Side-chain replacements in a minibinder for ferrous iron transport protein A

The target is bacterial ferrous iron transport protein A.

Target sequence: MQLGDMKMGTLGRIVRIQPGETLYRHRLISMGLLPGTEFIVSHIAPLGDPVEITVRGFSLSLRKGEASILTVEQVSA

Starting binder sequence: HRSASEIMREVMSLAEAAGSEMALEWAREIARYLEREFSSERIKRDLAREFLKVIRAILAAGGGRPHLTLADLEQ

A model of the two together, with the target as the first chain:
Amino acid sequence: MQLGDMKMGTLGRIVRIQPGETLYRHRLISMGLLPGTEFIVSHIAPLGDPVEITVRGFSLSLRKGEASILTVEQVSA
Amino acid sequence: HRSASEIMREVMSLAEAAGSEMALEWAREIARYLEREFSSERIKRDLAREFLKVIRAILAAGGGRPHLTLADLEQ
């Protein structure tokens, strides 16, 4: 699923980052967003963009284009 | 110029000095990923340099939770 499909307050995990040498991919990796990384959807703006996640002690806002390269899964508690 | 490995070693030293086990384990995970997934030293060095900026921002927050965007890495 994509990050935009998740509901606020949900625990998720990154399954895959879209391959290629894109700026988005490199920037996400440099922020520590790797396959297997868990996160919480901490806020969704009224129009669904941006989405804020909390991961490893910081919050990160992702615009729709940035989030679109992540394949995620919802983690059951 | 410093290699990606040398930069990541600095990140780990900063995490150790701050007593942040989370940052230390995170740095180890990033270091392994960069070596596994990228063959270009220039790319690995650039990514490591950007991650150093992220770690410095988190440690400078002093227990706070910084809010970051991808634009923050362009500096």
């Amino acid at each position: 699923m994509q990050l935009g499909d998740m509901k606020m307050g949900t625990l998720g995990r990154i399954v895959r980052i879209q391959p290629g040498e894109t700026l988005y991919r490199h920037r996400l990796i440099s922020m520590g967003l790797l396959p297997g990384t868990e996160f919480i959807v901490s806020h969704i703006a009224p129009l669904g963009d941006p989405v804020e996640i909390t991961v490893r002690g910081f919050s990160l806002s992702l615009r729709k284009g940035e989030a679109s390269i992540l394949t995620v899964e919802q983690v059951s508690a | 110029h410093r290699s990606a490995s040398e930069i990541m070693r600095e990140v780990m030293s900063l995490a150790e000095a701050a007593g942040s086990e989370m940052a230390l384990e995170w740095a180890r995970e990033i270091a392994r990923y960069l070596e596994r997934e990228f063959s270009s030293e220039r790319i690995k060095r650039d990514l490591a340099r950007e991650f150093l900026k992220v770690i410095r921002a988190i440690l400078a927050a002093g227990g706070g939770r910084p809010h970051l965007t991808l634009a923050d890495l362009e500096q």

All structures and changes in binding described here come from computation, not experiment.

The first trial makes the replacement I30Q in the binder's second helix, and it ranks worse than the starting design. The isoleucine rests against target G32 and L34. Giving up that nonpolar contact may be the cost, but the glutamine cannot be placed reliably, so the explanation is uncertain. The starting design remains the incumbent, the best design so far and the basis for the next replacement.

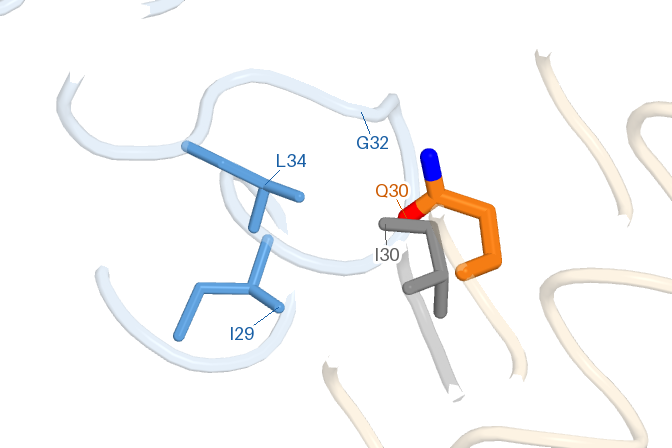
Binder I30Q is shown near target I29, G32 and L34, with the old side chain gray, the new one orange and target residues blue. Only one of the repeated predictions is pictured each time, with dashes for its possible hydrogen bonds; the text counts only contacts that most of the models share.

In the third helix, I43K is predicted to be tolerated, with no real gain, so the incumbent stays. The isoleucine only grazes target E21 and H26, and the lysine only H26. Elsewhere, binder L47 picks up target I29 while binder I30 loses target G32. Position 43 seems too lightly engaged for this exchange to matter.

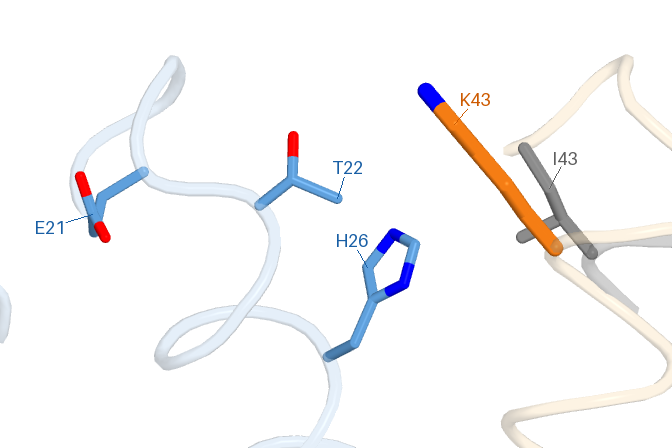
Binder I43K is shown with target E21, T22 and H26.

E74D, in the fourth helix, leaves computed binding about level and is not kept. The glutamate makes marginal contact with target R27, whereas the shorter aspartate forms a salt bridge with it. A new charge pair in a model does not by itself ensure a better ranking.

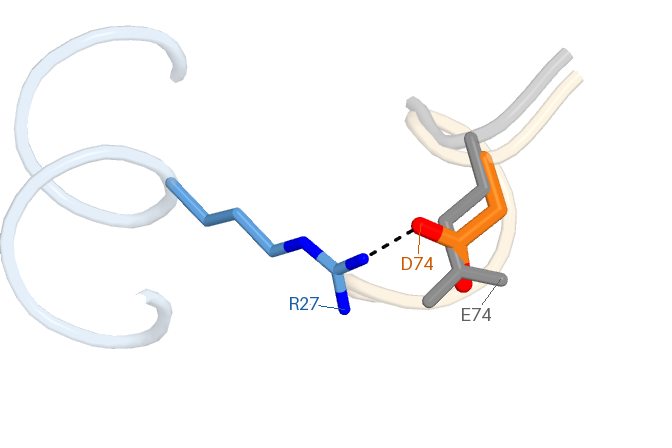
Binder E74D is shown beside target R27.

The next trial, L47I in the third helix, is predicted to be advantageous. Leucine lies against target H26; isoleucine keeps that contact and adds target S30, and binder I43 now settles against H26 too. Branching closer to the backbone may fit this stretch of target helix more snugly while preserving nonpolar character. The I47 design becomes the incumbent.

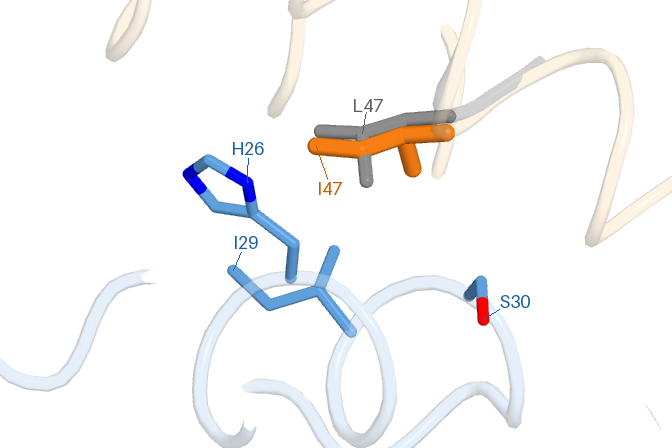
Binder L47I appears with target H26, I29 and S30.

With W26M in the second helix, computed binding goes up sharply. Tryptophan contacts target M31, G32, R56 and F58, and methionine retains all but G32. Binder I30 also loses its packing with target L34, and binder R65 loses target T54 and G57, so the contacts alone do not explain the gain. Possibly the flexible methionine fits where the rigid indole ring is awkward. M26 joins I47 in the incumbent.

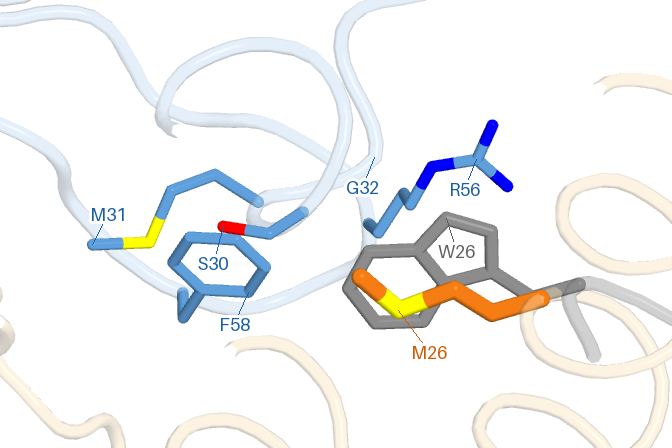
Binder W26M is shown among target S30, M31, G32, R56 and F58.

One helical turn along, E29M is disfavored by the calculation and is dropped. The glutamate's salt bridge to target R56 gives way to nonpolar contact with target L34. Binder M26 also loses target M31, R56 and F58, and new contacts elsewhere with target T54 and G57 do not compensate. The charge pair may help hold R56 where binder M26 can lie against it.

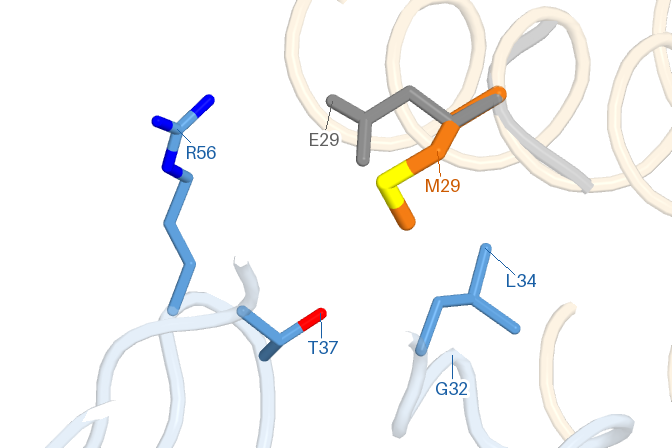
Binder E29M appears with target G32, L34, T37 and R56.

Y33N, also in the second helix, is expected to reduce affinity. Tyrosine spans target I29, L34 and P35, while asparagine reaches only L34. Although binder R65 regains target T54 and G57, a small polar side chain seems a poor substitute for a broad ring on this nonpolar patch. The incumbent keeps Y33.

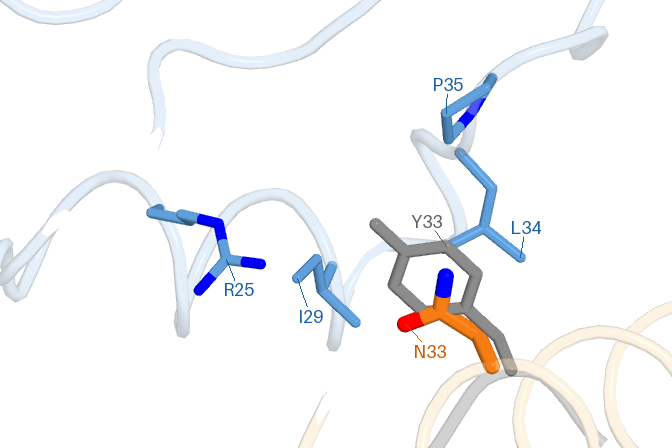
Binder Y33N is shown with target R25, I29, L34 and P35.

E74D is tried again, now on the incumbent carrying M26 and I47, and it ranks better. Here both glutamate and aspartate form a salt bridge with target R27, but with aspartate, binder L70 gains a backbone hydrogen bond to that arginine. The shorter acid may position R27 to serve both partners, and D74 is carried forward. Since the same replacement was neutral earlier, its value appears to depend on the rest of the binder.

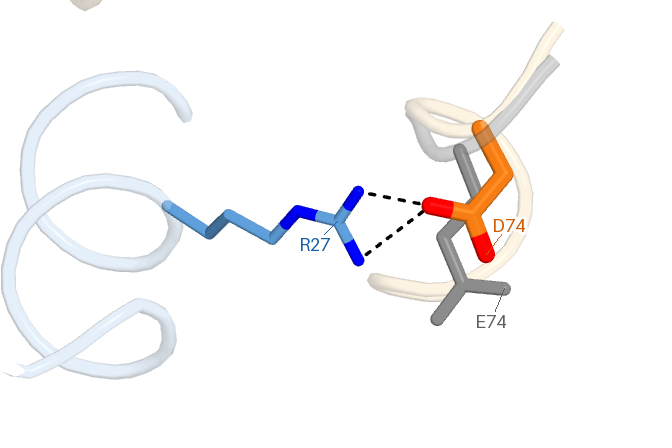
Binder E74D is drawn next to target R27.

Computed binding goes down with M26Q in the second helix, so methionine stays. Glutamine trades the packing against target M31, R56 and F58 for a hydrogen bond to the R56 backbone. Binder I30 regains target L34 and binder E50 hydrogen-bonds to target S30, without making up the difference. Because glutamine and methionine are similar in size and flexibility, the comparison suggests that nonpolar character matters here.

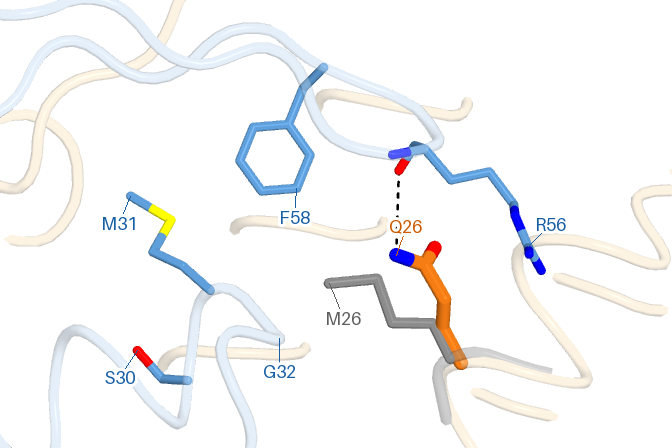
Binder M26Q is shown among target S30, M31, G32, R56 and F58.

D46E in the third helix makes little difference to the ranking, and the incumbent is unchanged. Aspartate has no lasting contact with the target, and the longer glutamate merely brushes target H26. With the charge preserved and so little surface involved, a neutral result is reasonable.

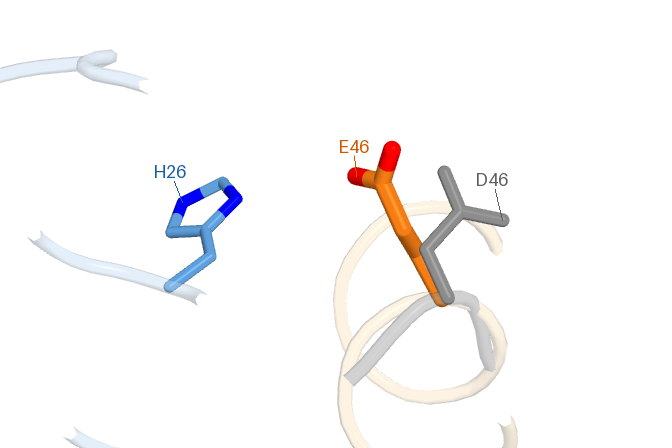
Binder D46E appears beside target H26.

The replacement I30R in the second helix is predicted to be severely damaging and is discarded. In the incumbent, isoleucine sits only loosely against target I29, S30, G32 and L34. Arginine hydrogen-bonds to the I29 backbone and presses against G32. Other binder residues gain contacts, but binder M26 loses target M31, R56 and F58. A long, charged side chain may be hard to accommodate here without disturbing that neighboring patch.

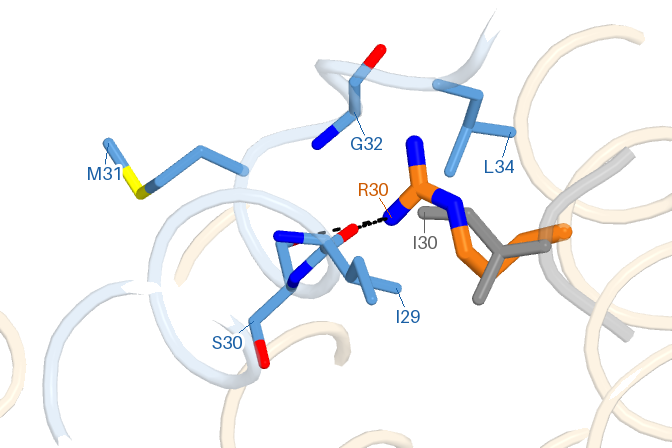
Binder I30R is shown with target I29, S30, M31, G32 and L34.

In the same helix, Y33L ranks worse than the incumbent and is not adopted. Leucine holds target I29 but gives up the tyrosine's contacts with L34 and P35, and binder M26 loses target F58. Together with the asparagine trial, this suggests that being nonpolar is not enough: the patch seems to need the reach and breadth of the ring.

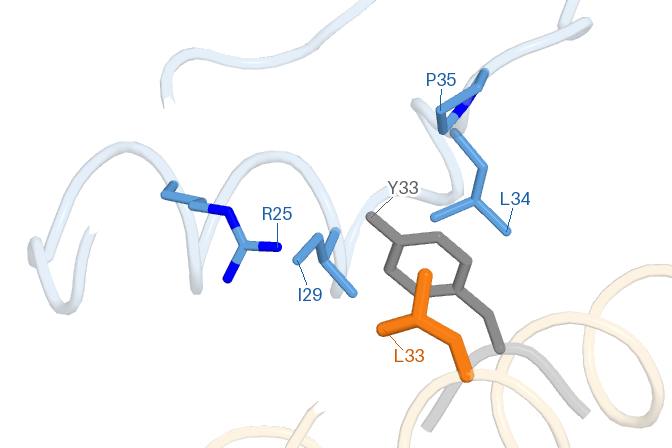
Binder Y33L appears with target R25, I29, L34 and P35.

The calculation disfavors V54H in the third helix, leaving valine in place. Histidine keeps the valine's contact with target M31 and adds packing and a hydrogen bond with target S30. However, binder M26 loses target M31 while gaining G32, and binder L70 loses its backbone hydrogen bond to target R27, although binder L68 gains target L60. The larger polar ring may make its own contacts at the expense of more useful ones.

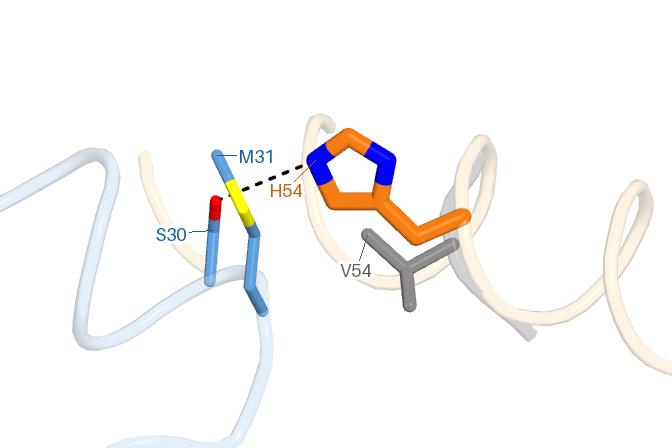
Binder V54H is drawn with target S30 and M31.

I30Q returns, this time alongside M26, I47 and D74, and is predicted to be tolerated. In place of the isoleucine's glancing contacts, glutamine hydrogen-bonds to the backbone of target I29. Binder M22, I47 and E50 gain contacts, while binder M26 loses target M31 and F58 and binder F51 loses target S30. These shifts may cancel, and the isoleucine, more loosely engaged than in the starting design, may have less to lose. The incumbent retains I30.

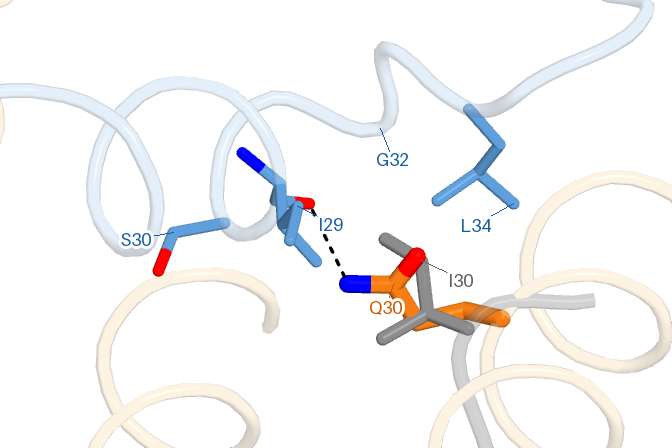
Binder I30Q is shown with target I29, S30, G32 and L34.

M22A in the second helix ranks about the same as the incumbent and is not kept. Methionine leans on target R56, whereas alanine makes no sustained contact, and binder M26 loses target M31. The contact at position 22 apparently contributes little.

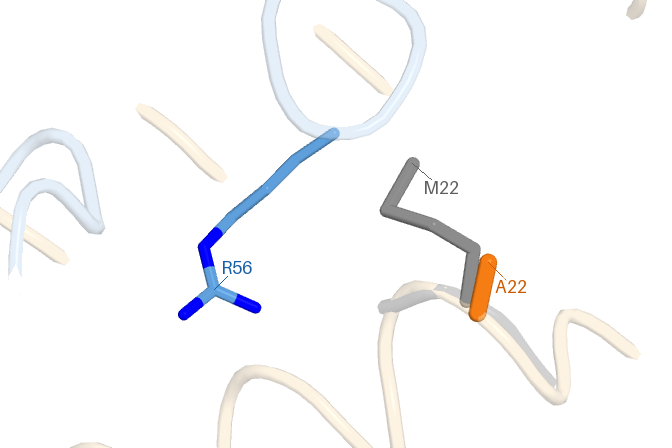
Binder M22A appears beside target R56.

At the same position, M22Q is expected to leave affinity essentially unchanged, so the incumbent stands. Glutamine preserves the methionine's contact with target R56 and adds a hydrogen bond to its backbone, while binder M26 loses target F58. As with alanine, the result suggests a permissive position.

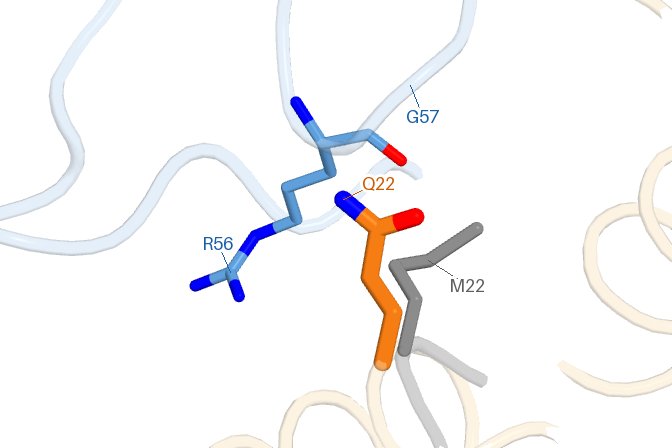
Binder M22Q is shown with target R56 and G57.

The best design overall carries W26M, L47I and E74D. It ranks far better than the start, and its interface is predicted with confidence.

Final binder sequence: HRSASEIMREVMSLAEAAGSEMALEMAREIARYLEREFSSERIKRDIAREFLKVIRAILAAGGGRPHLTLADLDQ

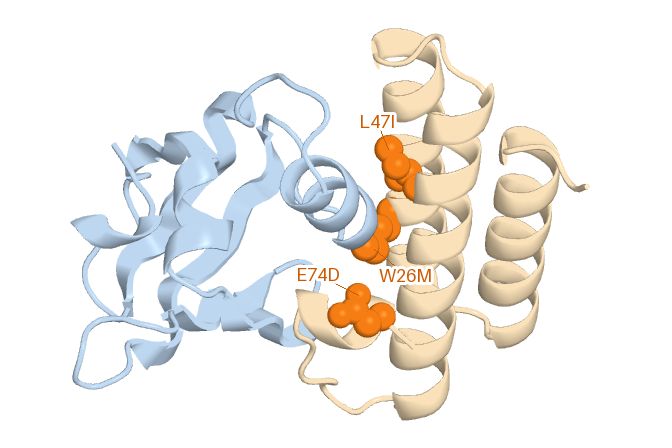
The whole final complex is shown with the target pale blue, the binder pale orange and the side chains that differ from the start as orange spheres.

For this target, the predictions favor well-fitted nonpolar side chains flanked by acids. On the binder's second helix, they prefer methionine at 26, against target M31, R56 and F58, over bulky tryptophan or polar glutamine, and tyrosine at 33 to span target I29, L34 and P35. On the third, they prefer isoleucine at 47 against target H26 and S30, and compact valine at 54 against target M31. Binder E29 pairs with target R56, and binder E50 and D74 with target R27, the shorter acid at 74 being favored in the design that already has M26 and I47.

The modelled interface also rests on positions these trials leave untested. Binder P66 and L68 make backbone hydrogen bonds to the target strand bearing S59 and S61, and join binder I58 around target F58. Binder F38 and F51 meet the target helix, while binder L70 and L73 cover target R27 and M31.

Binder positions 22, 43 and 46 accept the replacements tried. The predictions argue against arginine at 30, histidine at 54, smaller side chains at 33 and loss of the acid at 29, and they give no reward for a new hydrogen bond that comes at the cost of the packing around binder M26.